Q: The target is the transcriptional repressor NrdR from Nocardia farcinica: MHCPYCRHPDSRVVDSREAEEGAAIRRRRSCPNCGRRFTTVETAILSVVKRSGVTEPFSREKVIRGVRRACQGREVDDDALNLLAQQVEDAVRAKGSPEVPSHEVGLAILGPLRDLDEVAYLRFASVYRSFTSAEDFEREISEMRAARARAGATAD

The starting design is a 79-residue minibinder: MSLKAKINEIFRAVGEGHTTEEVIEIAKELFKDNPDARRIVERYEEENKREGLSSSYFLKLLIADIMLDHKEKRGLLPQ

Backbone model:
């Protein structure tokens, strides 16, 4: 790995530690040319393929930003948003592919968001599924309430 | 005019390319006799002043709140 200070093409790892509960490795590196030390973080690559075909890294911050827009005017805890973004990342990684269509990221948001706030869920779903009428909203509300009833029945 | 008919009028206005500010005024008129819906419209009017919302996004914020509020009250909103 190139040194970020002098661009020497190599560096020595002097310390490695797990981070993010094992999801990342944090390494302290030393440059043999300039002697400076720096830290790198290694994570498994996960990319999102946009509808345009453009690929970008998966981002919990982008998930949180999109969900926070749906939560405008709602009282939603920042810790709940962080947990939701973690759940989405975990669900997306569980599919086993290093590349995931952006559509599947949206699908992974729906369940956790419904559990978090039904209004925010409905707003998010209305964008994700391109609602064009009151009847679309009514159908989604009915389905959301039916799913809630089924979940309650199985939990009891 | 029923709640769904009023909501579909707002969808039509957005589809016709009205600005968010125009859509807000349309919603205020449609819900003038419904204090619960009117308060929701005014909440999102304030959000639009703060952040600037597209008309499509404003509509979806508004409608989600109004329809869930109506459903929870088993709602006899004015027609």
């Amino acid at each position: 790995m190139h040194c970020p200070y002098c661009r020497h093409p190599d560096s020595r790892v002097v310390d490695s530690r797990e981070a993010e509960e094992g999801a990342a490795i944090r390494r302290r590196r030393s440059c043999p040319n300039c002697g400076r030390r720096f830290t790198t973080v290694e994570t498994a690559i996960l990319s999102v393929v946009k509808r345009s075909g453009v690929t970008e890294p998966f981002s919990r911050e982008k998930v949180i930003r999109g969900v926070r827009r749906a939560c405008q005017g709602r009282e939603v805890d920042d810790d709940a948003l962080n947990l939701l973004a973690q759940q989405v990342e975990d669900a997306v990684r569980a599919k086993g592919s290093p590349e995931v269509p952006s559509h599947e990221v949206g699908l992974a948001i729906l369940g956790p968001l419904r559990d978090l706030d039904e209004v925010a869920y409905l707003r998010f779903a209305s964008v994700y599924r391109s609602f064009t009428s009151a009847e679309d909203f009514e159908r989604e509300i009915s389905e959301m309430r039916a799913a809630r009833a089924r979940a309650g029945a199985t939990a009891d | 005019m029923s709640l769904k008919a009023k909501i579909n009028e707002i969808f039509r206005a957005v589809g016709e390319g009205h600005t968010t500010e125009e859509v807000i005024e349309i919603a205020k008129e449609l819900f003038k006799d419904n204090p619960d819906a009117r308060r929701i419209v005014e909440r999102y009017e304030e959000e639009n002043k703060r952040e600037g919302l597209s008309s499509s996004y404003f509509l979806k914020l508004l409608i989600a709140d109004i329809m869930l509020d109506h459903k929870e009250k088993r709602g006899l909103l004015p027609q």

How does it sit?

A: All structures and binding effects here are computed predictions, not laboratory measurements. Binder helix 4 lies against target L122, R123, V127 and F137, while helix 1 meets the target loop F131 to S133 and the helix beyond.

Q: What does S55A+L61A do in helix 4?

A: Predicted binding is about unchanged, so the start remains the running best. Position 55 has no steady contact either way, and shortening L61 gives up most of its packing against target R123 at little apparent cost.

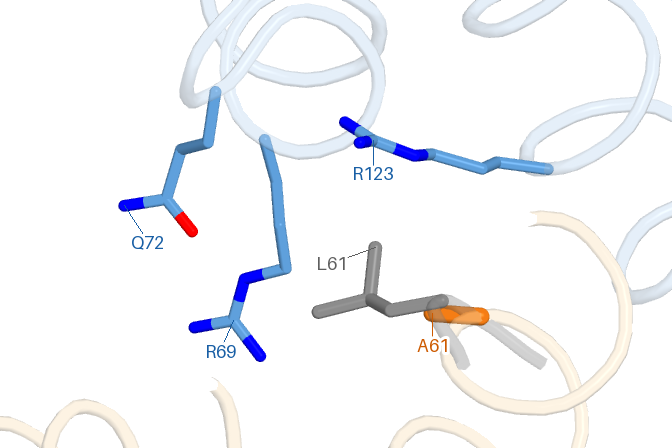
L61A, old side chain gray and new orange, with target R69, Q72 and R123 in blue. Throughout, dashed lines are the polar contacts of just the one model drawn; some don't hold up in repeat predictions, and the text doesn't count them.

Q: And K71L+E72K, further along that helix?

A: This mutant is predicted to strengthen binding greatly and becomes the running best. E72 paired with target R145 but sat near the like-charged E118; K72 has no steady partner. L71 only grazes target I141, where K71 packed. Relieving repulsion may help, but the pose shifts and neither edit is isolated.

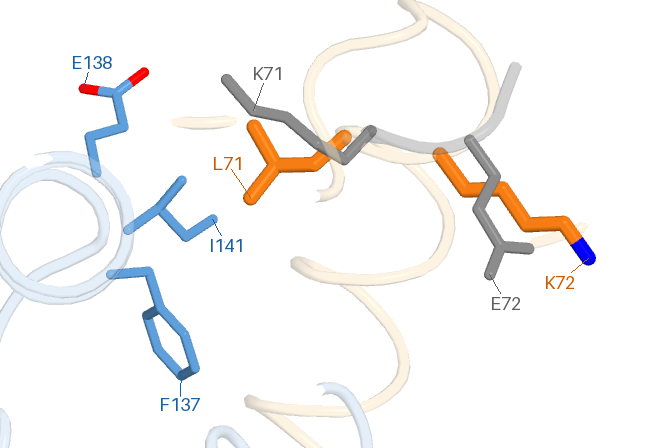
K71L+E72K near target F137, E138 and I141, with the old binder overlaid on the new pose.

Q: What about F11L+L71K?

A: It is predicted to weaken binding. In helix 1, leucine keeps target T132 and S133 but loses F131 and F137, suggesting that the aromatic ring matters. The restored K71 forms a salt bridge with target E138, apparently without compensating.

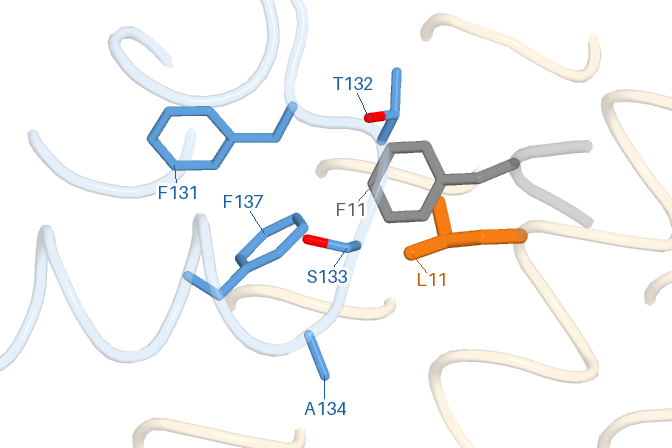
F11L beside target F131, T132, S133 and F137.

Q: How does E51K+M67I+L77Y+Q79Y fare?

A: A large weakening of binding is predicted. Loop residue K51 puts positive charge near target R69, and I67 in helix 4 loses methionine's contact with target E138. Either could hurt, even as the tail tyrosines add hydrogen bonds to target E118, V119 and R74.

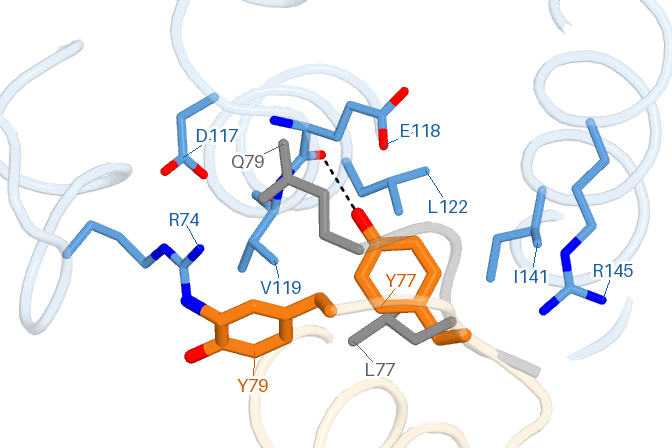
L77Y+Q79Y with target R74, E118, V119, L122 and I141.

Q: And F11N+M67L?

A: Binding is predicted to weaken. Small, polar N11 merely brushes target T132, while L67 still rests against target A134 and F137, so the missing ring is the likelier cause.

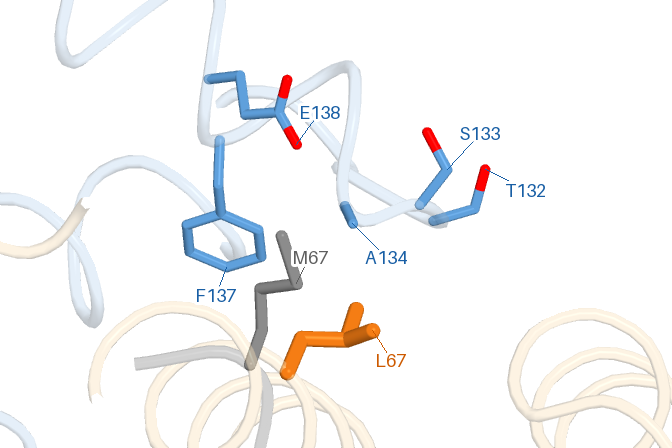
M67L near target S133, A134, F137 and E138.

Q: What comes of N8T+L76F?

A: Predicted binding holds level. T8 in helix 1 gives up asparagine's hydrogen bonds to target A134 and E135. Tail position 76 bonds to target R145 through its own backbone, which phenylalanine preserves.

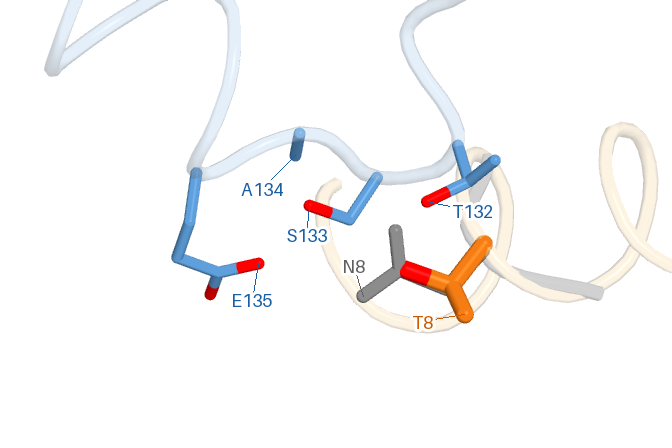
N8T beside target T132, S133, A134 and E135.

Q: What about F11N+Y44D?

A: The pair is predicted to weaken binding. Neither new residue holds a steady contact, so F11's packing disappears along with the hydrogen bond from Y44, in helix 3, to target R123.

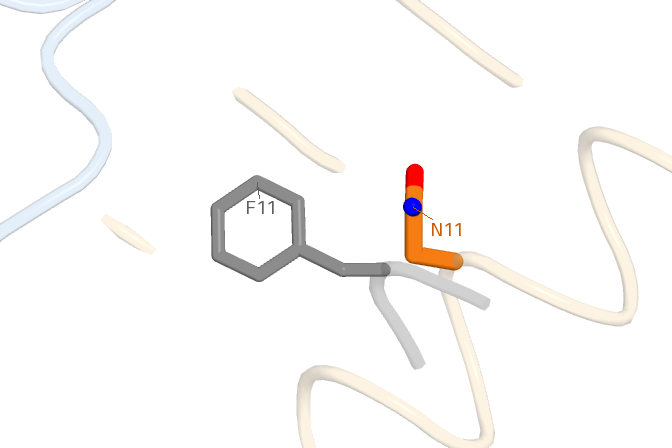
F11N, with the old binder overlaid on the new pose and no target residue within drawing range.

Q: And E47Y+K60Y?

A: Little change in binding is expected. Helix 3 loses E47's salt bridge to target R69, while Y60 in helix 4 lies against target V127 as lysine did.

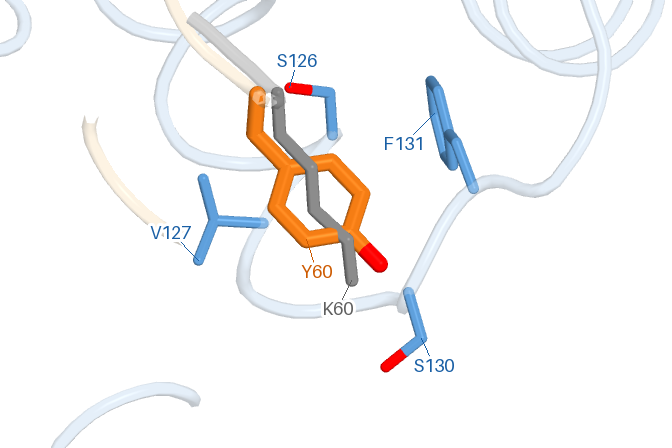
K60Y with target S126, V127, S130 and F131.

Q: How does F11T+P78Q do?

A: It is predicted to weaken binding sharply. T11 keeps none of the ring's contacts, and tail residue Q78 loses proline's packing against target I141. The pose shifts, perhaps because two nonpolar contact points go together.

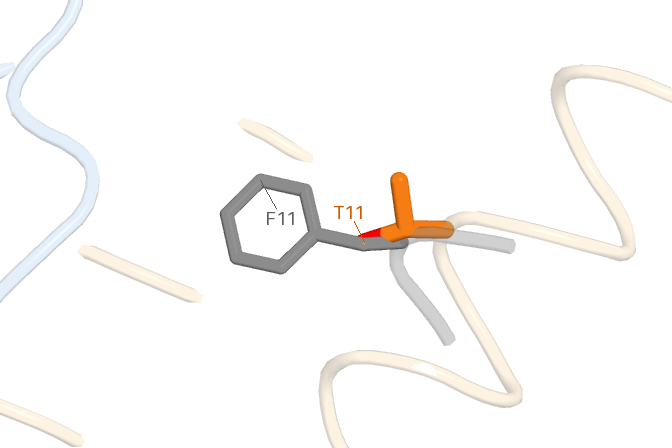
F11T, with the old binder superimposed on the new pose and no target residue near enough to show.

Q: What of L77Q+Q79L in the tail?

A: Predicted binding weakens greatly. Polar Q77 loses leucine's contact with target V119, although L79 keeps target E118 and adds I141, M144 and R145. Elsewhere, binder Y44 and E47 lose their polar partners, so the cause is hard to place.

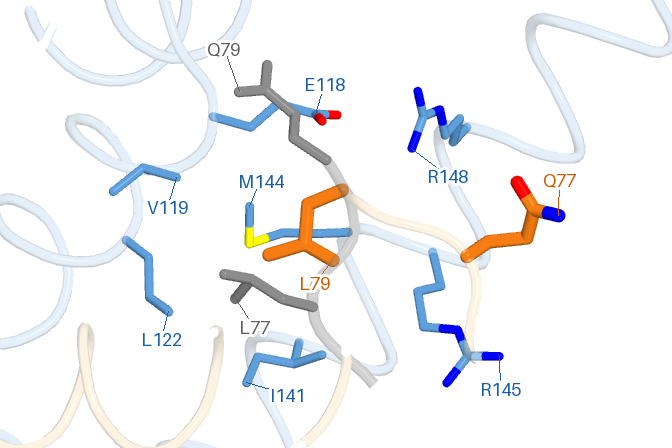
L77Q+Q79L among target E118, V119, I141, M144, R145 and R148.

Q: And N8Q+L76K?

A: This mutant is predicted to weaken binding. The longer Q8 bonds to the backbone of target T132 instead of A134 and E135, and may fit less well. K76 keeps its backbone bond to target R145, though its charge could also matter.

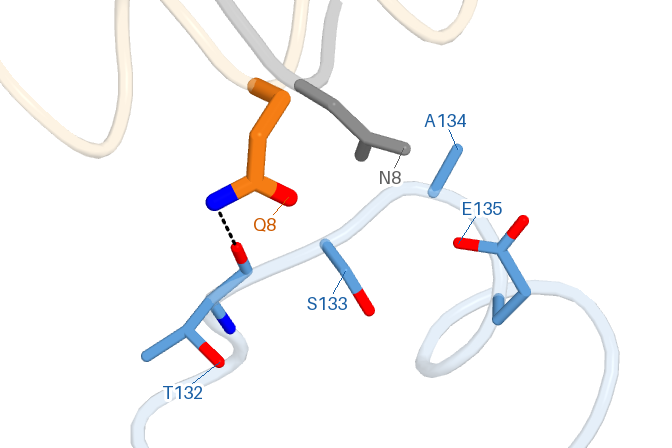
N8Q near target T132, S133, A134 and E135.

Q: What does N8D+R43K do?

A: It leaves predicted binding much the same. D8, similar in size to asparagine, retains target S133 and A134 but loses the bond to E135. Position 43 in helix 3 has no steady contact before or after.

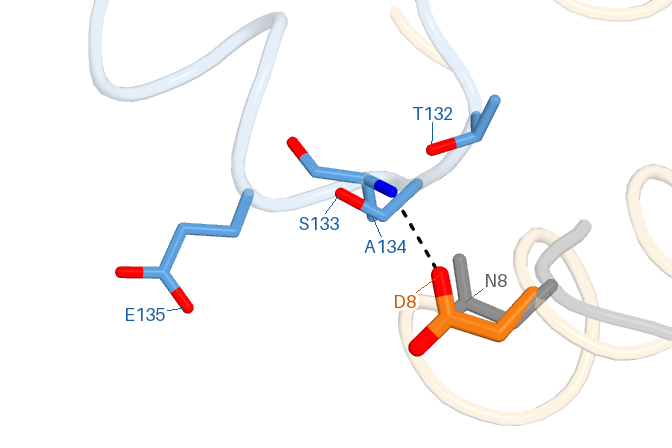
N8D alongside target T132, S133, A134 and E135.

Q: How about Y44M+L61A?

A: It is predicted to strengthen binding, and both edits join K71L+E72K in the running best. M44 drops the hydrogen bond to target R123, while A61 still touches R123 but leaves R69. These losses do not explain the gain. The pose shifts and binder K4 gains a salt bridge to target E135, so smaller side chains may let the helices settle differently.

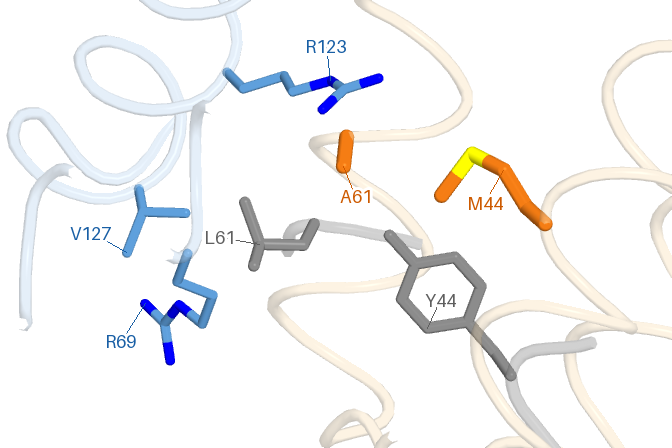
Y44M+L61A with target R69, R123 and V127.

Q: And P35E+E47L+G52P+L77P?

A: Binding is predicted to strengthen, making this the running best. L47 packs against target G73, which glutamate only skimmed. E35 in helix 3 and P52 in the following loop make no steady contact, and P77 loosens leucine's contact with target R145. P52 may stiffen its loop, where binder E51 now bonds to target Q72 and binder L53 meets target R69, but no edit can be credited alone.

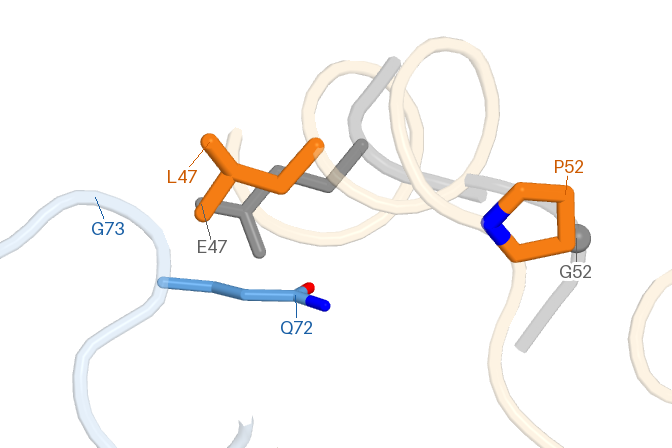
E47L+G52P beside target Q72 and G73.

Q: What about L47D+K60Y+L76K+P77L?

A: Predicted binding barely moves, so the running best stands. D47 trades target G73 for Q72, Y60 adds a hydrogen bond to the backbone of target F131, and L77 packs against target I141 and R145. K76 loses the backbone bond to target R145, so gains and losses may cancel.

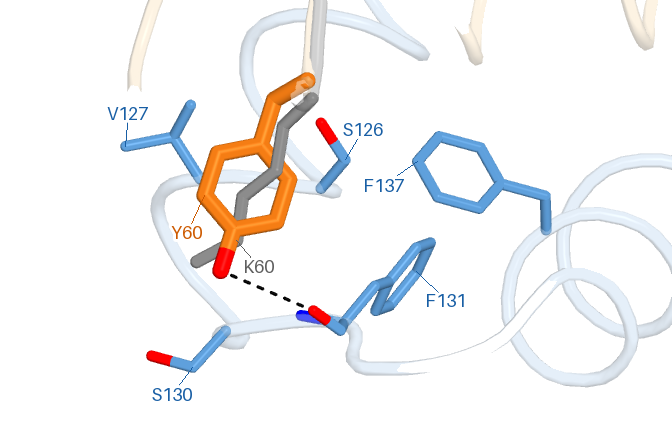
K60Y among target S126, V127, S130, F131 and F137.

Q: And F11T+M67Y?

A: The prediction is that binding weakens. Y67 keeps methionine's packing and adds a hydrogen bond to target E138, but T11 reaches only target T132, again suggesting a cost for removing the ring.

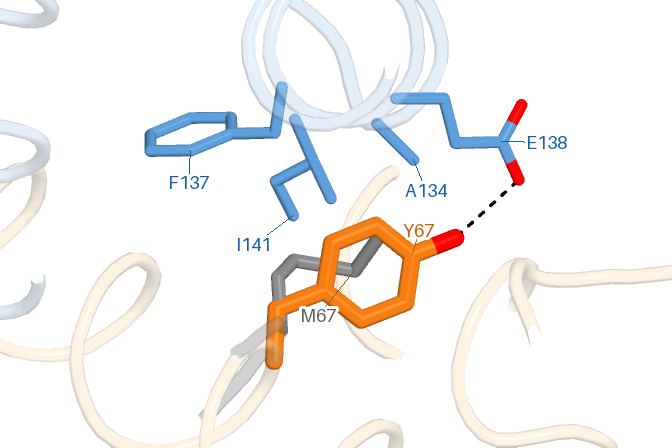
M67Y with target A134, F137, E138 and I141.

Q: Which design is best overall?

A: The one carrying P35E+Y44M+E47L+G52P+L61A+K71L+E72K+L77P, predicted to bind far more strongly than the start: MSLKAKINEIFRAVGEGHTTEEVIEIAKELFKDNEDARRIVERMEELNKREPLSSSYFLKALIADIMLDHLKKRGLPPQ

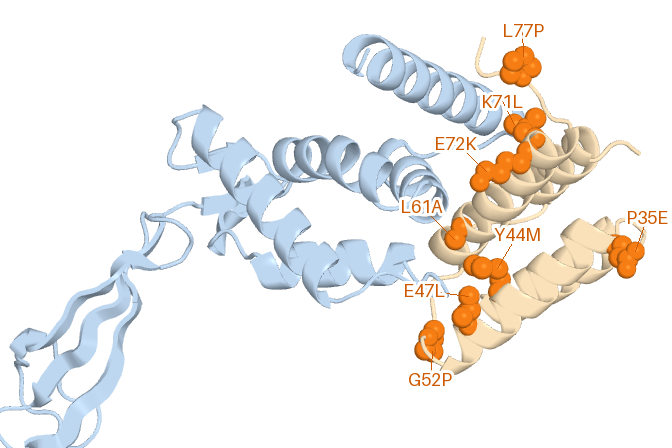
The whole final complex, target pale blue and binder pale orange, with side chains that differ from the start as orange spheres.

Q: What does this target want from a binder?

A: The predictions favor phenylalanine at binder position 11, against target F131 and F137. Every mutant replacing it fares worse, though each carries a second edit. Nearby, binder K4 pairs with target E135 and E138, and position 8 appears to suit compact polar residues.

Along helix 4, the favored design lays nonpolar I63, A64, M67, L68 and L71 over the patch formed by target V119, L122, F137 and I141, with acidic D65 meeting target R123. Binder L47, E51, L53 and Y57 cover target R69 to G73, and position 60 seems to accept lysine or tyrosine.

The predictions suggest avoiding an acid at binder position 72, near target E118, and lysine at 51, near target R69. Extra tail contacts alone are no sign of stronger predicted binding.